# Mutations in a minibinder against the PpiC domain of SurA

The binder covers a mixed surface on the PpiC domain of the chaperone SurA from Methylobacillus flagellatus. Histidine, leucine and phenylalanine side chains form a largely nonpolar patch, bordered by loops and short helices that present backbone groups, acidic residues and a lysine. None of these binders has been made or assayed, and all structures and binding effects are predictions.

Target sequence: VDQTHVRHILIKLSEVVSELEAEQKINSIKERLDHGADFAELARQYSEDASANNGGDLGWTNAGDTVPAFEKAMNALDINEISAPVRTPFGWHIIQVLE

Starting binder, 72 residues: RNDDEAERLLIRLLKRVARRYGVEDPESSDQFEILLALFKKYGSRRAFLDMSEEEIERALEEAVEEWLRAQQ

Folding the sequences together gives this model.
């Protein structure tokens, strides 16, 4: 299947949020997800992406629609699997494939 | 150029273009979605491997304008 339905949580790097701080924050979120927290709720609360208001949902993506590091991580996931933290130029992501 | 070089160039130029449009968004996440829309429009991020910096900048200007319009 050439299309992947995906959602994510993004913690960005900024002038006030260092690489270490962003990494610690995304690790904390991953820990909560591993213990049963709701992905969409955490996205609404913490994600710094426009998709946050929709539970992090990015819709359907095709090959080449996302930056390389995101795509590589997304393509390695099984359906419903939640990734380890993934670094891109935009910050730290947690990714989940929905279908 | 390769995927990593094109990515870095795209991000650098996107930041420059966004700044010109008065977008000092503290959430760099808009840039991720702007690029997603751009890559969908051109079929793939690979379309930009052979473009000049001028061509990429013009494509990004269009993408930023479209994104800003959608935020209204």
């Amino acid at each position: 299947v050439d299309q992947t339905h995906v959602r994510h949580i993004l913690i960005k790097l900024s002038e006030v949020v260092s690489e270490l701080e962003a990494e610690q924050k995304i690790n904390s979120i991953k820990e909560r997800l591993d213990h049963g927290a709701d992905f969409a709720e955490l996205a609404r609360q913490y994600s710094e992406d426009a998709s946050a208001n929709n539970g992090g949902d990015l819709g359907w993506t095709n090959a080449g629609d996302t930056v390389p590091a995101f795509e590589k991580a997304m393509n390695a996931l099984d359906i419903n699997e939640i990734s380890a933290p993934v670094r891109t130029p935009f910050g730290w992501h947690i990714i989940q494939v929905l279908e | 150029r390769n995927d990593d070089e094109a990515e870095r160039l795209l991000i650098r130029l996107l930041k420059r273009v966004a700044r010109r449009y008065g977008v000092e968004d503290p959430e760099s996440s808009d840039q991720f979605e702007i690029l997603l829309a751009l890559f969908k429009k051109y079929g793939s991020r690979r379309a930009f491997l052979d473009m000049s910096e001028e061509e990429i900048e013009r494509a990004l200007e269009e993408a930023v304008e479209e994104w800003l319009r959608a935020q209204q």

Helix 2 of the binder supplies most of the starting interface. Its Phe32 sits against target His8, Leu58, Phe70, Phe90 and His93, and its Lys40 pairs with target Asp65. Helix 1 rests on target Pro68, Pro89 and Phe90, while Arg45 in helix 3 reaches the target segment from Gly64 to Glu71. Each mutant is made from, and compared with, the baseline, meaning the best design so far.

## Mutant 1

Ser28Asp, Gln31Trp and Arg45Tyr together are predicted to destabilize the complex greatly. In the baseline, binder Ser28 grazes target Lys12, Gln31 lies against target Phe90, and Arg45 forms a salt bridge with target Glu71 and a hydrogen bond to the target Thr66 backbone. Tyrosine cannot keep that charge pair, and tryptophan may be too bulky, but the mutant has no reliable placement in which to check either idea. The starting design remains the baseline.

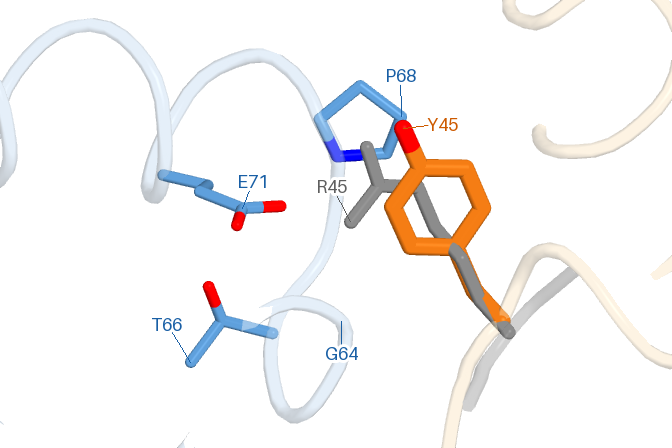
Arg45Tyr near target Gly64, Thr66, Pro68 and Glu71, with the old side chain in gray, the new one in orange and target residues in blue. Here and below, any dashes link polar atoms that lie close in one sampled model; the text follows the consensus of the predictions, so the two can differ.

## Mutant 2

Glu33Arg, Ser44Gly and Leu49Tyr are predicted to stabilize the complex greatly. Binder Glu33, in helix 2, touches target Asp49, Ala50 and Ser51, which puts like charges close together. Arg33 gives up the Ala50 and Ser51 contacts but forms a salt bridge with Asp49. Elsewhere, binder Glu27 gains a salt bridge with target Lys12, and Ser28 now meets target Phe90 and hydrogen-bonds to the target Leu13 backbone.

Binder Gly44, in a loop, only brushes the target, and position 49 in helix 3 has no lasting contact before or after. Turning repulsion into attraction is therefore the likeliest explanation, although it is not isolated. All three mutations enter the baseline.

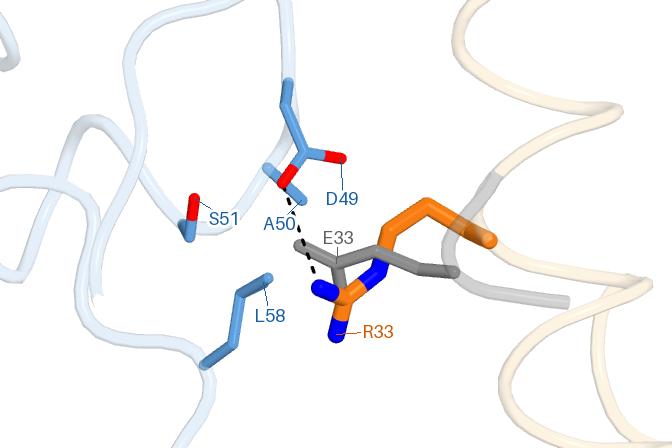
Glu33Arg beside target Asp49, Ala50, Ser51 and Leu58.

## Mutant 3

With Asp3Ala, Gly44Ser and Arg45Tyr, the complex is predicted to be strongly destabilized, and the baseline is kept. No dependable binding arrangement emerges. Binder Asp3 in helix 1 normally touches target Pro68, and Ser44 simply restores the starting residue. As in mutant 1, losing the pairing of Arg45 with target Glu71 is a plausible cause.

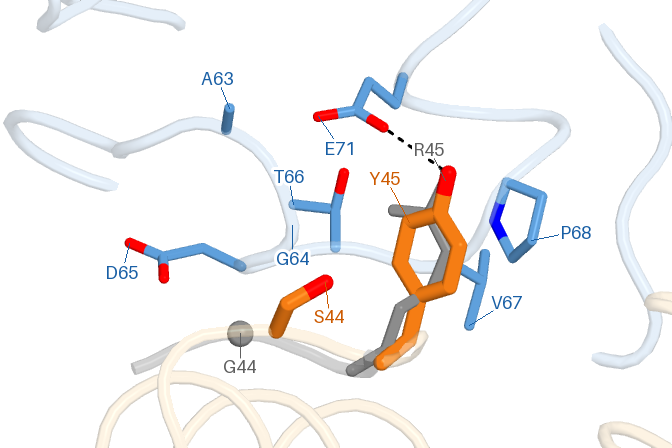
Arg45Tyr and Gly44Ser along target Ala63 to Pro68 and Glu71.

## Mutant 4

The combination of Asp25Glu, Glu27Lys and Phe32Tyr is predicted to destabilize the complex severely and is discarded. The binder cannot be positioned with confidence, so only the old contacts offer clues. In the binder loop, position 25 stays acidic near target Glu15, while Lys27 puts a positive charge where glutamate pairs with target Lys12. Tyr32 adds a hydroxyl that may be costly to bury in the nonpolar patch.

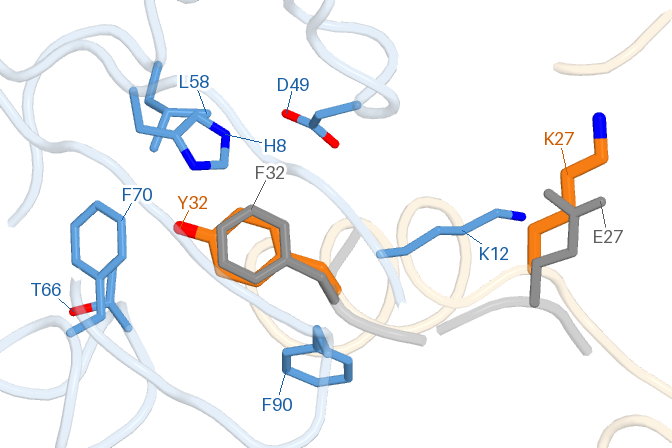
Phe32Tyr and Glu27Lys with target residues including His8, Lys12, Leu58, Phe70 and Phe90.

## Mutant 5

Asp3Pro with Lys40Glu is predicted to destabilize the complex greatly. Binder Lys40 hydrogen-bonds to the target Trp60 backbone and forms a salt bridge with target Asp65. Glu40 loses both and sets a negative charge beside that aspartate, which is probably repulsive. Binder Pro3 also loses steady contact with target Pro68. Neither mutation is kept.

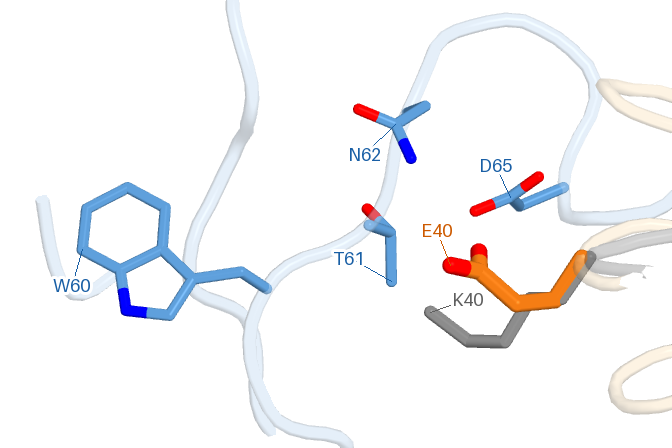
Lys40Glu next to target Trp60, Thr61, Asn62 and Asp65.

## Mutant 6

Ser29Asp and Gln31Leu, both in helix 2, are predicted to destabilize the complex. Locally little is lost: Asp29 adds a hydrogen bond from its backbone to target Lys12, and Leu31 still lies on target Phe90. However, the links from binder Glu27 to target Lys12, Ser28 to target Leu13 and Asp3 to target Pro68 disappear, which may outweigh new packing elsewhere. The baseline stands.

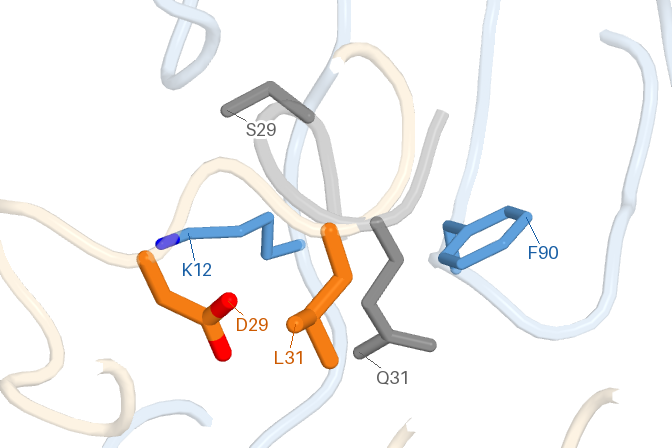
Ser29Asp and Gln31Leu near target Lys12 and Phe90, with the old binder overlaid on the new pose.

## Mutant 7

For Arg33Ile, Leu36Arg and Phe39Leu, all in helix 2, the prediction is a large destabilization. Arg36 trades contact with target Asp65 for hydrogen bonds to target Leu58, Trp60 and Thr61, and Leu39 stays against target Asp65 and Thr66. Ile33 cannot form the salt bridge to target Asp49, and binder Glu27 and Ser28 also lose polar contacts. The new hydrogen bonds apparently do not compensate, and the set is dropped.

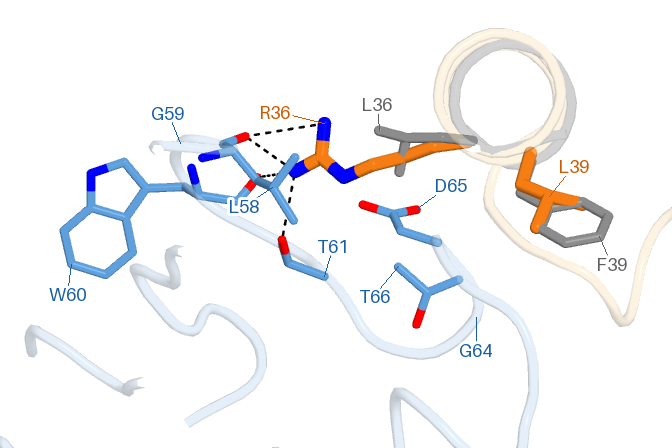
Leu36Arg and Phe39Leu against target Leu58 to Thr61 and Gly64 to Thr66.

## Mutant 8

Glu7Ser and Leu35Phe are predicted to leave the stability of the complex about the same. In helix 1, Glu7 rests on target Pro89, whereas the shorter serine only skims target Pro68. In helix 2, either leucine or phenylalanine at position 35 meets target Phe90. Both positions seem tolerant, unless opposing effects cancel. The baseline is unchanged.

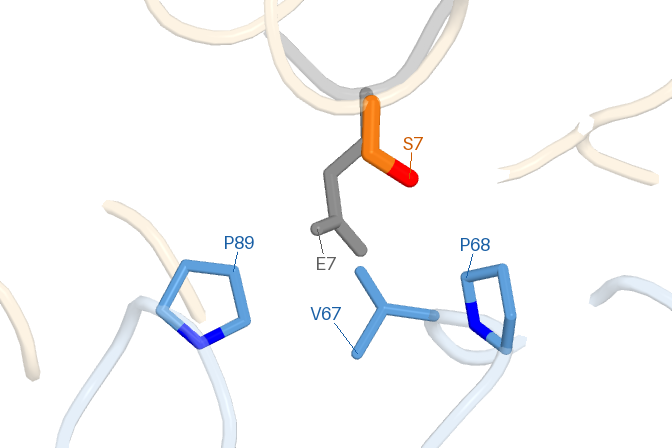
Glu7Ser near target Val67, Pro68 and Pro89.

## Mutant 9

Ser29Gln plus Arg45Met is predicted to destabilize the complex greatly. Met45 keeps the backbone hydrogen bond with target Gly64 and contact with target Pro68, but its uncharged side chain loses the bonds to target Thr66 and Glu71. Gln29 bonds through its backbone to target Lys12, while the salt bridge of binder Glu27 and the hydrogen bonds of binder Ser28 are lost. Either region could be responsible, and neither mutation is retained.

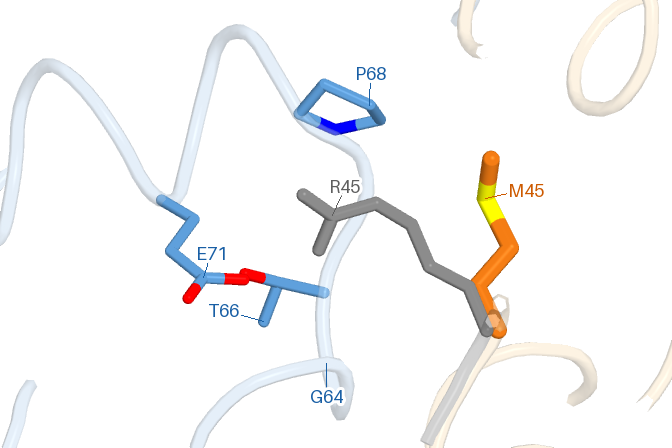
Arg45Met beside target Gly64, Thr66, Pro68 and Glu71.

## Mutant 10

Tyr21Asn and Glu65Arg are predicted to stabilize the complex. These positions lie in binder helices 1 and 4, and neither touches the target consistently before or after mutation, so the contacts do not explain the gain. Both mutations join the baseline.

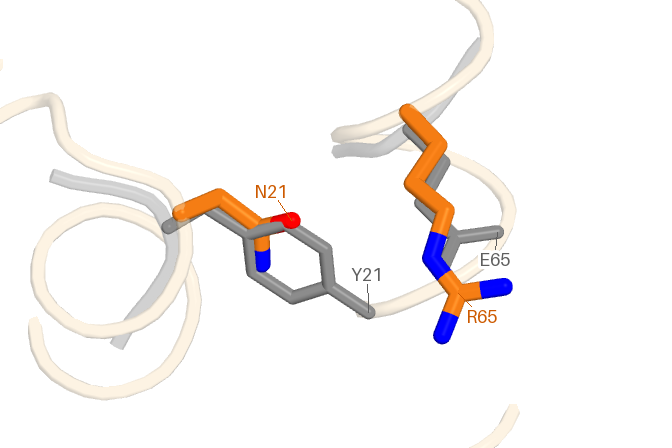
Tyr21Asn and Glu65Arg, with no target residue close enough to be drawn.

## Mutant 11

Together, Ser29Ala, Arg45Tyr and Arg58Ala are predicted to destabilize the complex greatly. In this baseline, binder Ser29 hydrogen-bonds to the target Glu48 backbone, a bond that alanine loses. Tyr45 replaces the salt bridge to target Glu71 with a hydrogen bond and no longer bonds to target Thr66. Binder Asp3 also leaves target Pro68, while binder position 58, in helix 4, has no regular target contact. The baseline is kept.

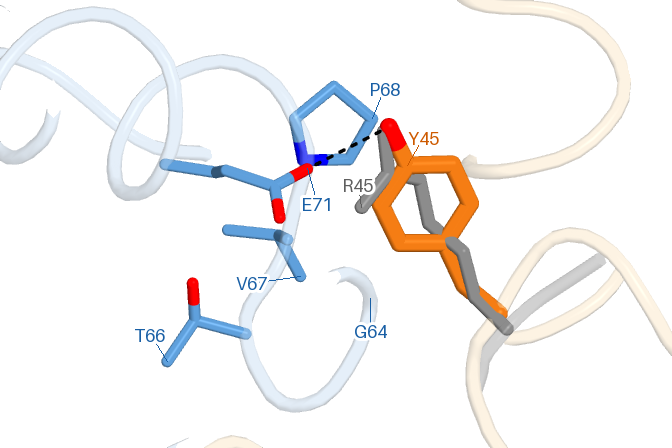
Arg45Tyr with target Gly64, Thr66, Val67, Pro68 and Glu71.

## Mutant 12

The pair Tyr42Asn and Arg45Tyr is predicted to destabilize the complex and is not adopted. Binder position 42, in helix 2, makes no sustained contact with either side chain. Tyr45 still lies on target Gly64 and Pro68 but again lacks the Thr66 bond and the Glu71 charge pair, suggesting that a neutral side chain cannot fully replace arginine here.

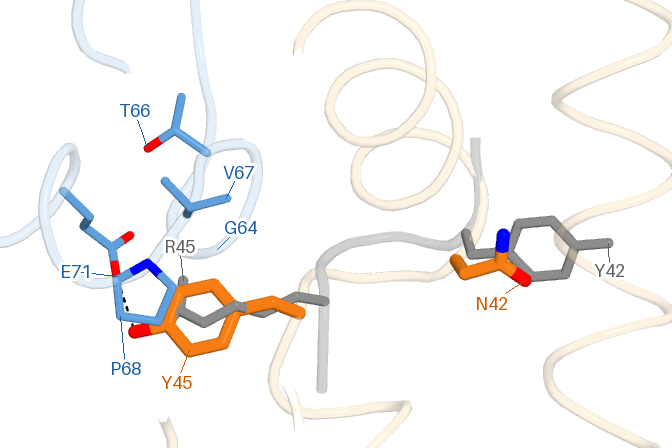
Arg45Tyr and Tyr42Asn, shown with target Gly64, Thr66, Val67, Pro68 and Glu71.

## Mutant 13

Ser29Ala and Arg58Ala are predicted to destabilize the complex greatly, so the large loss in mutant 11 does not require Arg45Tyr. Ala29 loses its hold on target Lys12 and Glu48. Nearby, binder Glu27 loses its salt bridge, Ser28 its hydrogen bonds, and Asp30 approaches the like-charged target Asp49. The start of helix 2 appears to shift, though an indirect effect of Arg58Ala cannot be excluded. Neither mutation is kept.

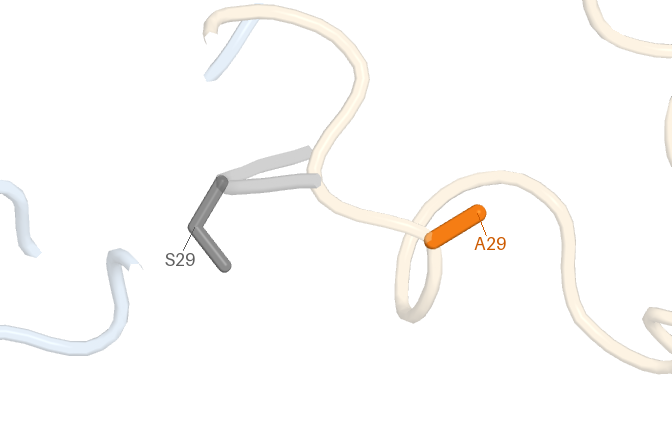
Ser29Ala, with the old binder overlaid on the new pose and no target residue near enough to draw.

## Mutant 14

Glu27Asp, Ser29Ala and Arg45Tyr give a predicted destabilization, leaving the baseline in place. The shorter Asp27 preserves the salt bridge with target Lys12. Ala29 loses the bond to target Glu48, and Tyr45, despite added contact with target Val67, loses the Thr66 bond and Glu71 salt bridge. Binder Phe32 also parts from target Phe70. Any of these losses may contribute.

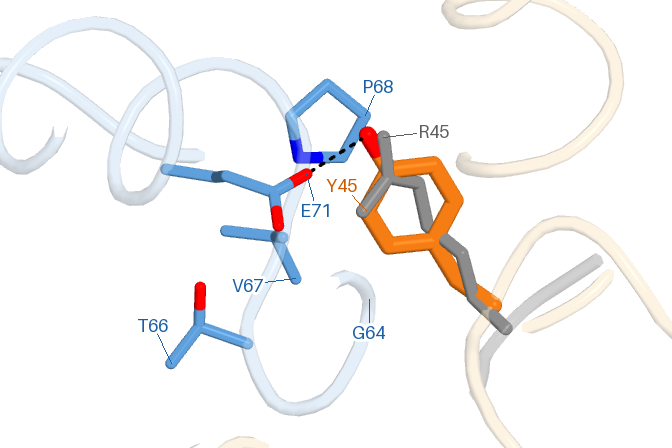
Arg45Tyr facing target Gly64, Thr66, Val67, Pro68 and Glu71.

## Mutant 15

Glu27Asp and Arg45Tyr are predicted to destabilize the complex greatly and are dropped. Asp27 again pairs with target Lys12, and Tyr45 shows the same polar losses. Binder Ser28 loses its bond to target Leu13, and Ser29 its packing against target Lys12. This mutant differs from mutant 14 only in keeping Ser29, yet falls further, so the value of that serine seems to depend on context.

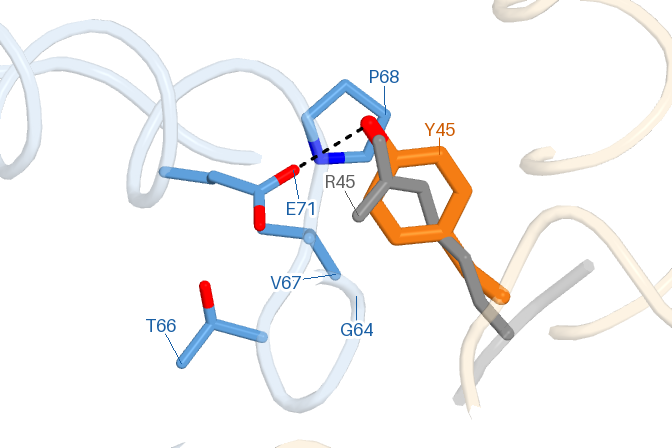
Arg45Tyr alongside target Gly64, Thr66, Val67, Pro68 and Glu71.

## Mutant 16

With Phe39Tyr and Arg45Met, the complex is predicted to be strongly destabilized. Tyr39 extends its contacts from target Asp65 and Thr66 to Val67, but Met45 retains only target Pro68. Binder Lys40 also loses its salt bridge to target Asp65, and Phe32 moves from target Leu58 to Val67. The added packing seems a poor exchange for the polar bonds, and the baseline stays.

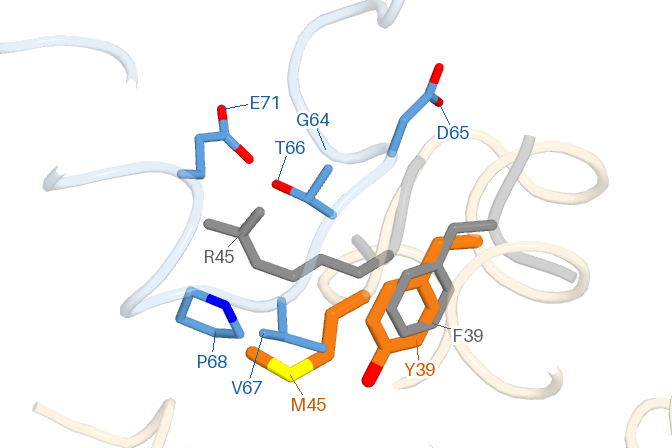
Phe39Tyr and Arg45Met against target Gly64 to Pro68 and Glu71.

## Mutant 17

Phe32Arg with Phe39Leu is predicted to destabilize the complex severely. No trustworthy bound structure results. Arg32 would bring a charge into the patch around target Leu58, Phe70 and Phe90, a likely penalty, while Leu39 offers less surface to target Asp65 and Thr66. Their effects cannot be separated, and both are discarded.

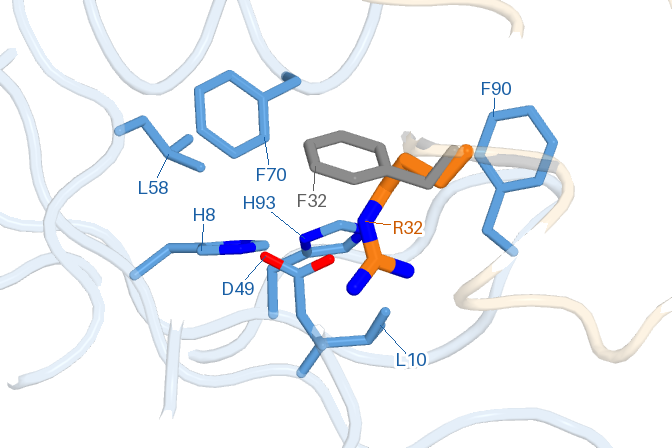
Phe32Arg among target His8, Leu10, Asp49, Leu58, Phe70, Phe90 and His93, with the mutant overlaid on the earlier design's pose.

## Mutant 18

Asp3Glu, Ser29Ala and Leu35Ile are predicted to destabilize the complex and are not carried forward. Glu3 and Ile35 preserve contact with target Pro68 and Phe90, respectively. Ala29 loses the bond to target Glu48 and bonds through its backbone to target Lys12. As in mutant 13, binder Glu27 loses its salt bridge, Ser28 loses its hydrogen bonds and Asp30 nears target Asp49, a rearrangement that may account for the result.

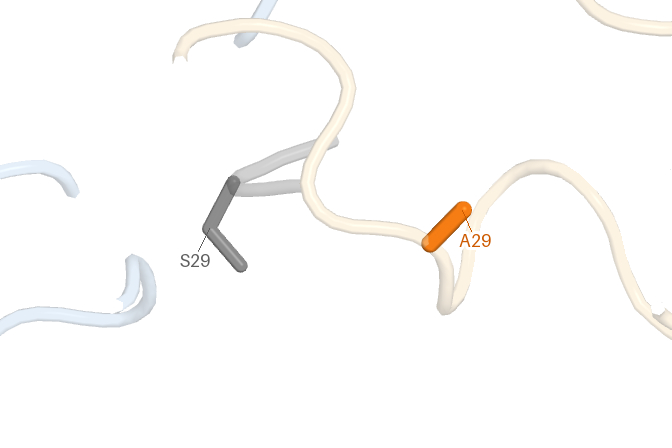
Ser29Ala, with the old binder superimposed on the new pose and no target residue within drawing range.

## What the predictions favor

The best design is mutant 10, which carries Tyr21Asn, Glu33Arg, Ser44Gly, Leu49Tyr and Glu65Arg. Its interface is modelled with confidence, and its complex is predicted to be far more stable than the starting one.

Final sequence: RNDDEAERLLIRLLKRVARRNGVEDPESSDQFRILLALFKKYGGRRAFYDMSEEEIERALEEAVREWLRAQQ

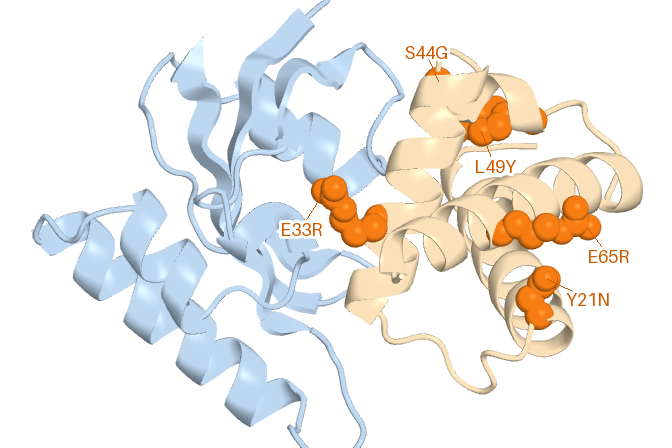
The whole final complex, with the target in pale blue, the binder in pale orange and side chains that differ from the start as orange spheres.

Because every mutant combines mutations, preferences at single positions are inferences. At the center, the predictions favor phenylalanine at binder position 32 against the target's nonpolar patch, supported by binder Ile11, Leu35, Leu36 and Phe39. Binder positions 7 and 35 appear to allow some variation.

Around this center, they favor complementary charges: binder Glu27 for target Lys12, Arg33 for target Asp49, Lys40 for target Asp65 and Arg45 for target Glu71. Arginine suits position 45 because it can pack, pair with an acid and bond to backbone at once. Small polar serines at binder positions 28 and 29 add hydrogen bonds to the target backbone.

The predictions argue against like charges facing these target residues, tyrosine or arginine at binder position 32, and tyrosine or methionine at position 45. They also disfavor new packing or hydrogen bonds that come at the cost of the existing salt bridges.